# Fitting a minibinder to an archaeal ATPase

The surface our binder covered ran from a helical patch, where hydrophobic side chains lay among polar ones, across a strand to a cluster of aliphatic, aromatic and basic residues. It belonged to a putative ATPase involved in biogenesis of archaeal flagella, from unclassified Halobacteriales.

Target sequence: MSYQSLGLSDRDQVNNSLGGGIPTGSLATLTGETATGKSVWASRLAYGMIEEGTTVSIVSTELTAREYIDQMNSLEYSITTPLLNGQLKYFYVPSHTTQDAVSRLLKPTTIWDADVVVIDEFGVFLQTDTRLSERFDRGAGADAVRKVLAGLETAQSDGTVVLTTLNPETLPDPAIHEIATTADIHLSIEKNRMGQSVARQLVVDRFQEMRRPIEDTIGFSVEQGRGIVIESRTIA

The starting minibinder, 82 residues long: SDFELTDEEWDELIAILKLLLKEAEKENKEDDEEGKRLIKALKELIKLAKKKNLDKVIEFFKENGISFPEDGFSHGIYMVVR

All structures and binding outcomes here were computed, not measured.

At the outset, the binder's first two helices met the helical patch, while its C-terminal loop followed the target strand around Y92. Each variant carried substitutions in the working design, the best binder up to that point.

## G76F, I77Q and R82P

Binder I77 rested on target L84, while G76 grazed target L83 and L88, and R82 grazed target T98 and R104. Replacing them ranked lower. The pose shifted, and neither F76 nor Q77 held a contact, suggesting a cost in hydrophobic packing.

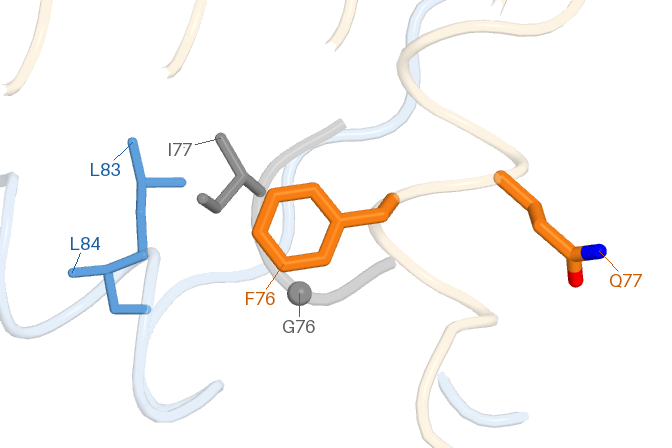
G76F and I77Q, old side chains gray and new orange, by target L83 and L84 in blue, with the old binder overlaid on the new pose. Dashes in these pictures mark polar contacts in a single prediction; the text goes by what most predictions agree on, which may be fewer bonds.

## E12Q, L20N and Y78F

Binder E12 formed a salt bridge with target R66, L20 nestled against target I69, T80 and L83, and Y78 brushed target A65 and Y90. This variant ranked far lower. No reliable pose emerged, plausibly because both a charge pair and a hydrophobic anchor were removed.

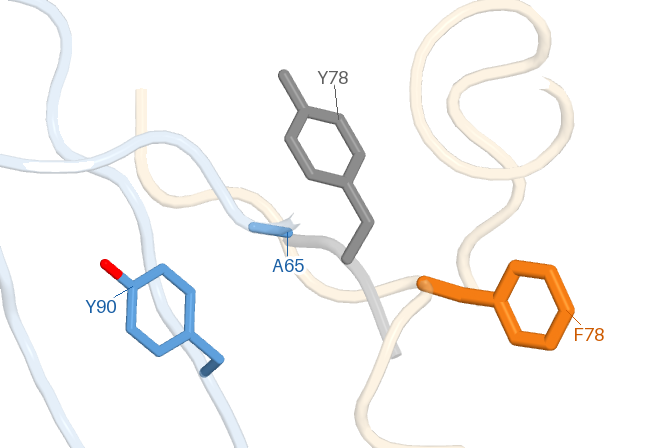
Y78F beside target A65 and Y90.

## L19E, M79V and V81W

Binder L19 touched target R66 and I69. M79 and V81 met target F91 and V93 respectively, and both hydrogen-bonded to the backbone of target Y92. The modelled interaction got weaker. Those bonds survived and W81 reached further, but E19 sat near target D70, where charge repulsion may have outweighed any gain.

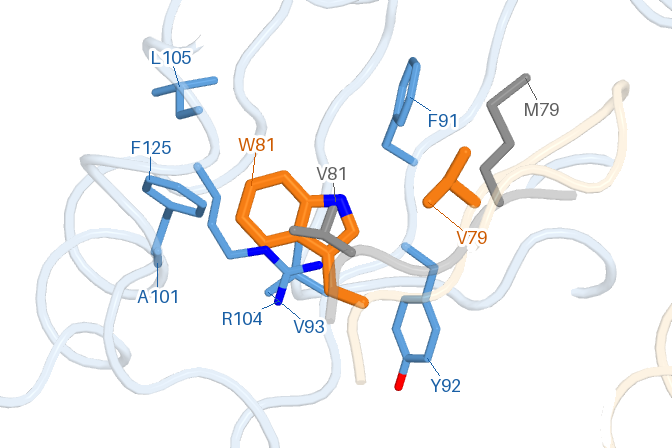
V81W and M79V with target F91, Y92, V93, R104 and F125.

## I16E, E23T and I77R

Binder I16 and I77 lay against target A65 and L84 respectively, and E23 hydrogen-bonded to target N73. The substitutions were predicted to weaken binding greatly. The binder's placement became uncertain, perhaps because charges are costly to bury against nonpolar partners.

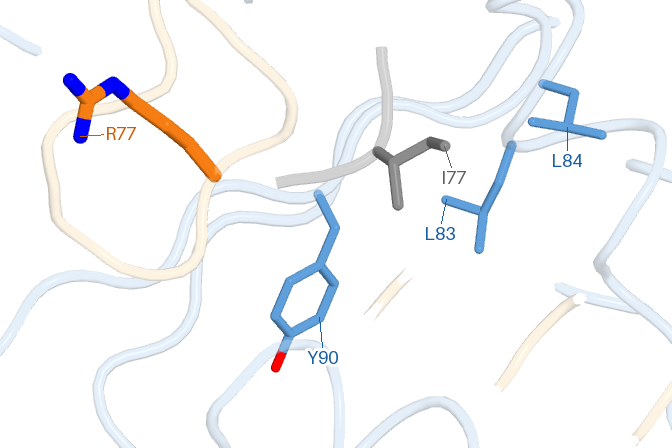
I77R, overlaid on the earlier pose, near target L83, L84 and Y90.

## L19N, L20Y and I77V

Both binder leucines contacted target I69, and I77 covered target L84. The variant underperformed badly in silico, with no dependable pose. Polar asparagine, bulky tyrosine and shorter valine could each have spoiled the hydrophobic fit.

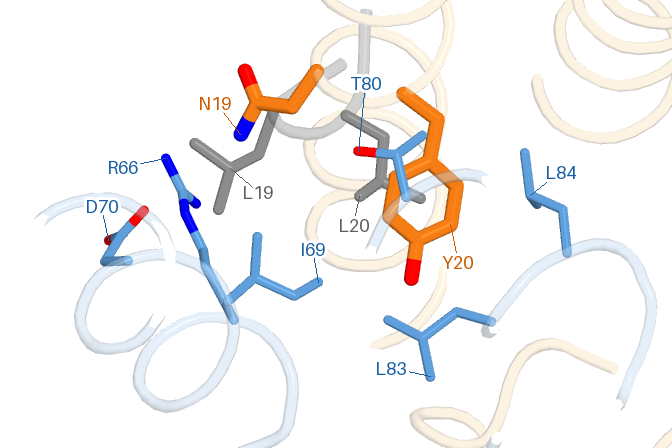
L20Y and L19N facing target R66, I69, T80 and L83.

## L19E, L20K and M79F

Here the leucines over target I69 became charged, and the methionine on target F91 became aromatic. Predicted binding fell steeply. No convincing complex remained, and stripping the first helix of hydrophobic contacts seemed a likely cause.

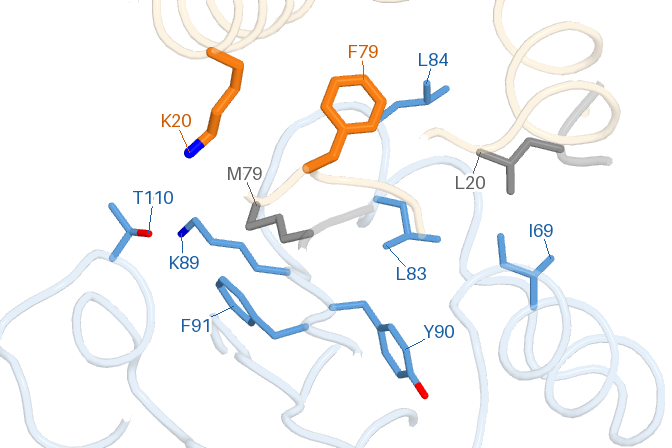
M79F and L20K with target I69, L83 and F91.

## E12N, L20A and E23A

These substitutions shortened the binder side chains that met target R66, the patch around target L83, and target N73. The result ranked far below the working design. It could not be placed reliably, probably because too little of the helix's contact surface remained.

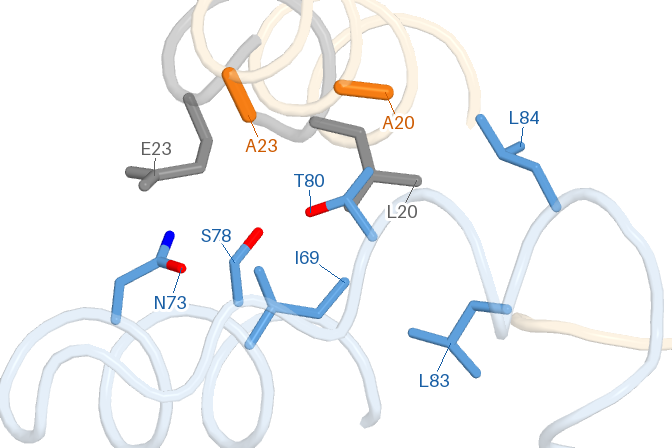
L20A and E23A opposite target I69, N73, T80 and L83.

## A15G, E23A and L48F

Binder A15 touched target R66, E23 bonded to target N73, and L48 had no lasting target contact. The ranking was essentially unchanged, and the starting design stayed. G15 and A23 only skimmed the target, while binder D11 gained a backbone hydrogen bond to target R66. The E23 bond appeared dispensable, or at least replaceable.

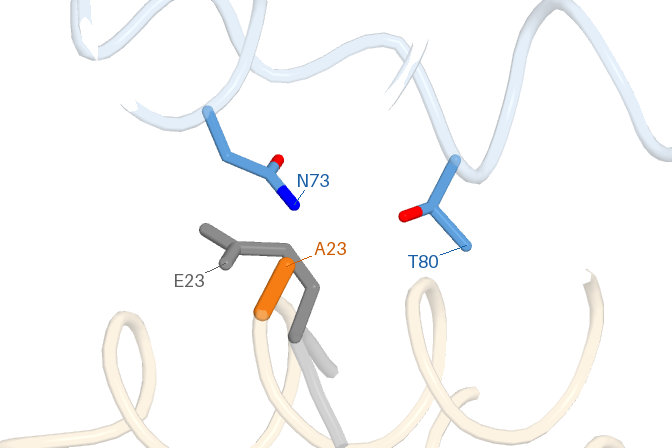
E23A near target N73 and T80.

## L19W, F61S and V80F

Binder L19 lay on target R66 and I69, F61 grazed target L84, and V80 met target P94. The variant underperformed in silico. W19 kept its partners and F80 reached target V93, A101, R104 and F125, but the pose shifted. Binder L20 and L38 lost target T80, which may have offset the new packing.

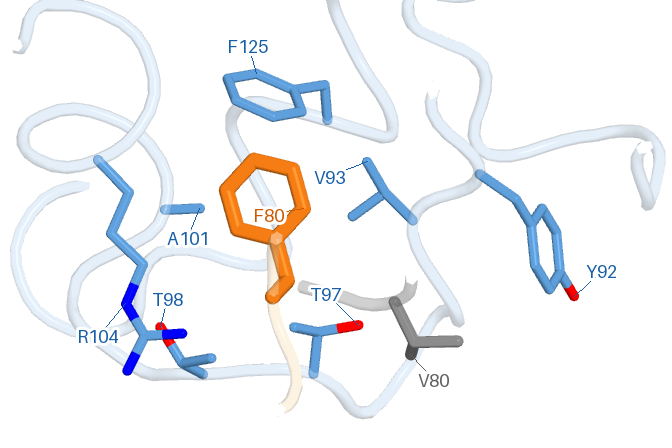
V80F among target V93, A101, R104 and F125, with the old binder overlaid on the new pose.

## L19F, N64H and I77V

Binder L19 leaned on target R66 and I69, I77 sat on target L84, and N64 lightly touched target L84 and N85. The modelled interaction became much weaker. With no trustworthy pose, we could only suspect that shape mattered here as well as hydrophobicity.

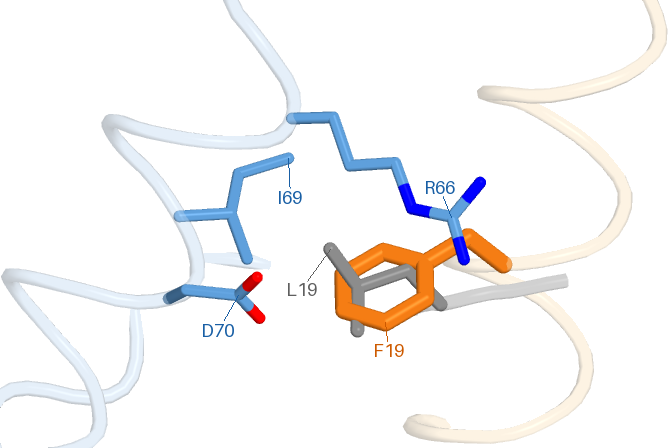
L19F beside target R66, I69 and D70.

## E12Q, I16Y and M79F

The original side chains met target R66, A65 and F91, respectively. Their replacements ranked much lower and left the pose unresolved. A lost charge pair or crowding by the new rings could have been responsible.

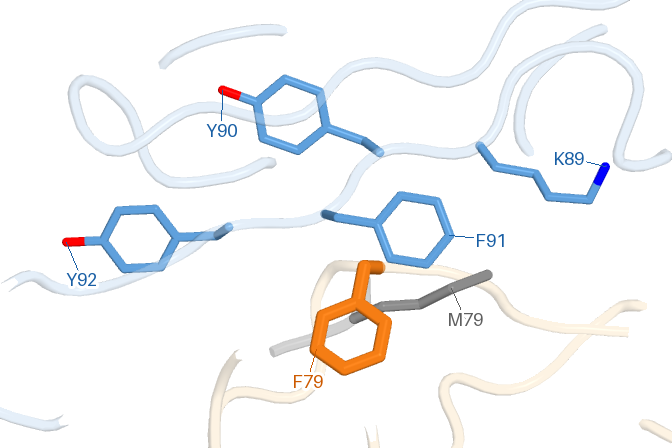
M79F along target K89, Y90, F91 and Y92.

## A24D, L38D and H75I

Binder L38 touched target T80, whereas A24 and H75 had no stable target partners. These substitutions were predicted to strengthen binding, and all entered the working design.

D24 hydrogen-bonded to target T80. D38 bonded to target T81 and lay against target T80 and L84, while I75 stayed unengaged. Elsewhere, binder D71 gained a salt bridge to target K107, and hydrogen bonds to target N73 and S78 disappeared. Carboxylates are good acceptors for threonine's hydroxyl or backbone NH, a plausible explanation, although no substitution was tested alone.

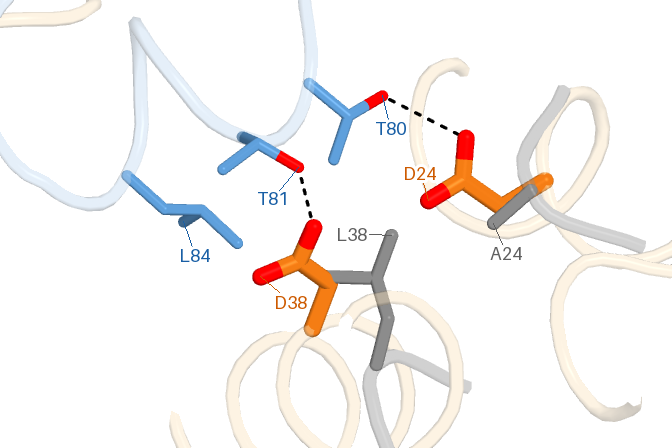
L38D and A24D with target T80, T81 and L84.

## E12W, E34Y and I66T

In the new working design, binder E12 paired with target R66, E34 touched target T81, and I66 met target G86. Changing them weakened the modelled interaction sharply. The pose was uncertain, but tryptophan's inability to form the salt bridge may have contributed.

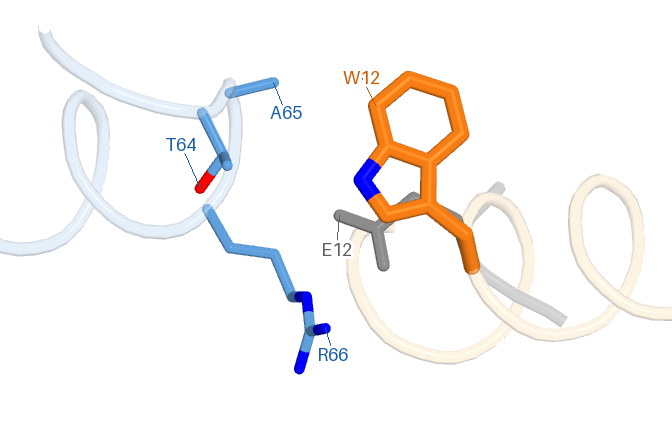
E12W, overlaid on the earlier pose, near target T64, A65 and R66.

## E23A, E34F and G76Y

Binder E23 contacted target N73, E34 met target T81, and G76 skirted target L83 and the strand. This variant ranked far lower. F34 lost its contact, A23 and Y76 only grazed the target, and the bridge to target K107 vanished. Since E23A had been tolerated earlier, the aromatic substitutions were likelier culprits.

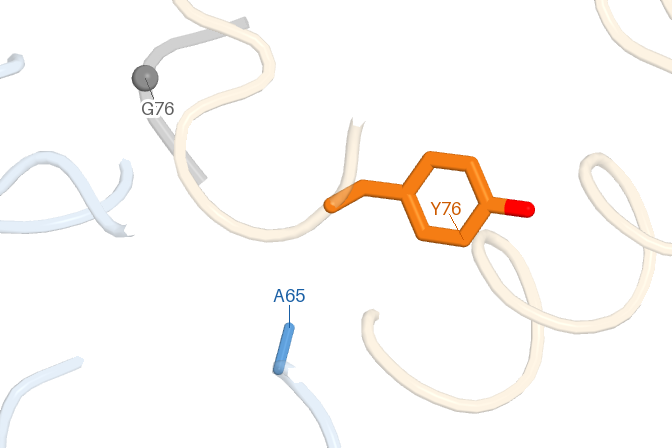
G76Y and target A65, with the old binder overlaid on the new pose.

## E12D, L42V and S74L

Binder E12 bridged to target R66, L42 rested on target L84, and S74 brushed target F91 and T110. Predicted binding weakened greatly. D12 and V42 kept their partners, but L74 had none, the pose moved, and contacts with target A65 and K107 were lost. Shorter side chains may have drawn the binder out of position.

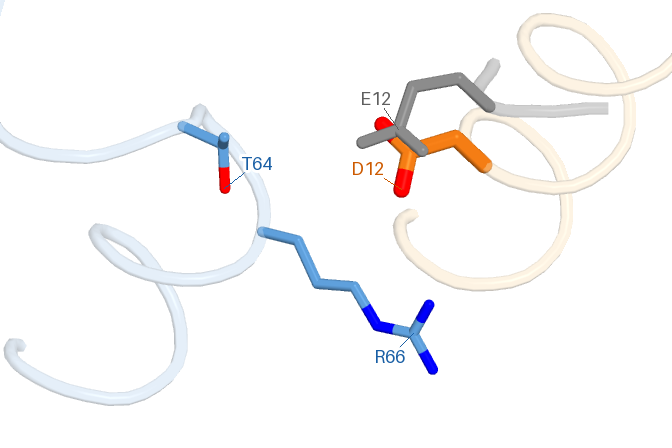
E12D beside target T64 and R66.

## K50E, I66A and V81W

Binder K50 had no persistent target contact, I66 touched target G86, and V81 now lay against target R104. The variant outperformed the working design in silico and replaced it.

W81 spread across target V93, A101, R104 and F125, while E50 and A66 made no steady contact. The broad indole ring probably covered that cluster better than valine, though the other substitutions may have contributed. Its earlier appearance in a lower-ranked variant suggested that L19E or M79V had masked a benefit, or that the background mattered.

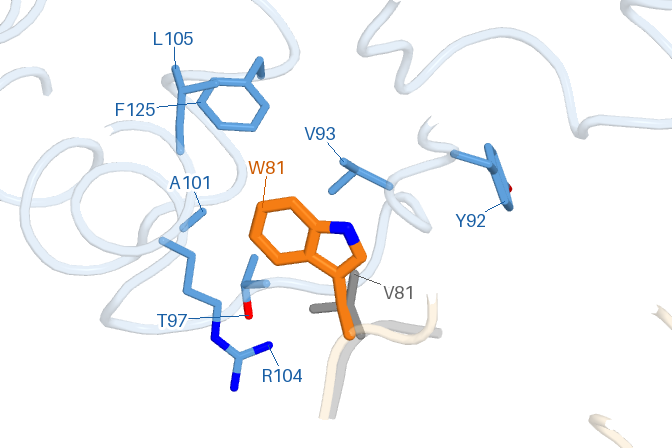
V81W among target V93, A101, R104 and F125.

## L20Q, M79F and R82Q

Binder L20 still met target I69, T80 and L83, M79 touched target F91, and R82 made a backbone hydrogen bond with target R104. The variant underperformed heavily in silico. No credible pose remained, as with every replacement of L20, pointing again to that leucine as an anchor.

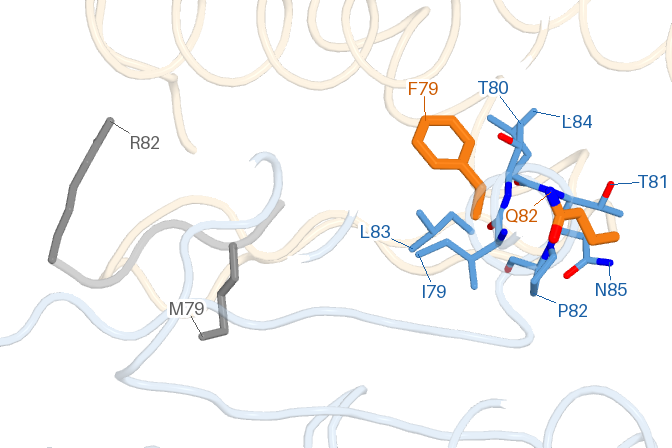
M79F and R82Q, overlaid on the earlier pose, with target residues I79 through N85.

## What this target wanted

The best design overall ranked above the start and had a confidently predicted interface. It carried A24D, L38D, K50E, I66A, H75I and V81W.

Final sequence: SDFELTDEEWDELIAILKLLLKEDEKENKEDDEEGKRDIKALKELIKLAEKKNLDKVIEFFKENGASFPEDGFSIGIYMVWR

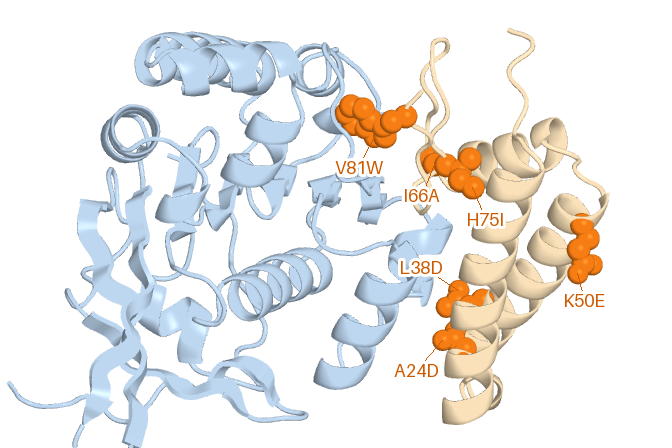
The final complex, target pale blue and binder pale orange, with substituted side chains as orange spheres.

The predictions favored an aliphatic binder face, with I16, L19, L20, L42 and I77 covering target A65, I69, L83 and L84. Around it they favored acidic side chains: binder E12 and D71 for target R66 and K107, and binder D24 and D38 for target T80 and T81. In the binder's C-terminal loop, the preferred arrangement had G76 bonding to the backbone of target Y90, flexible M79 on target F91, and large W81 against target V93, A101, R104 and F125.

Because substitutions came in groups, the warnings remained inferences. The predictions argued against replacing binder E12, L19, L20 or I77, even with similar residues, against placing an acid near target D70, and against aromatic rings at binder positions 34, 76 or 79. Added bulk was favored only when the existing anchors stayed in place.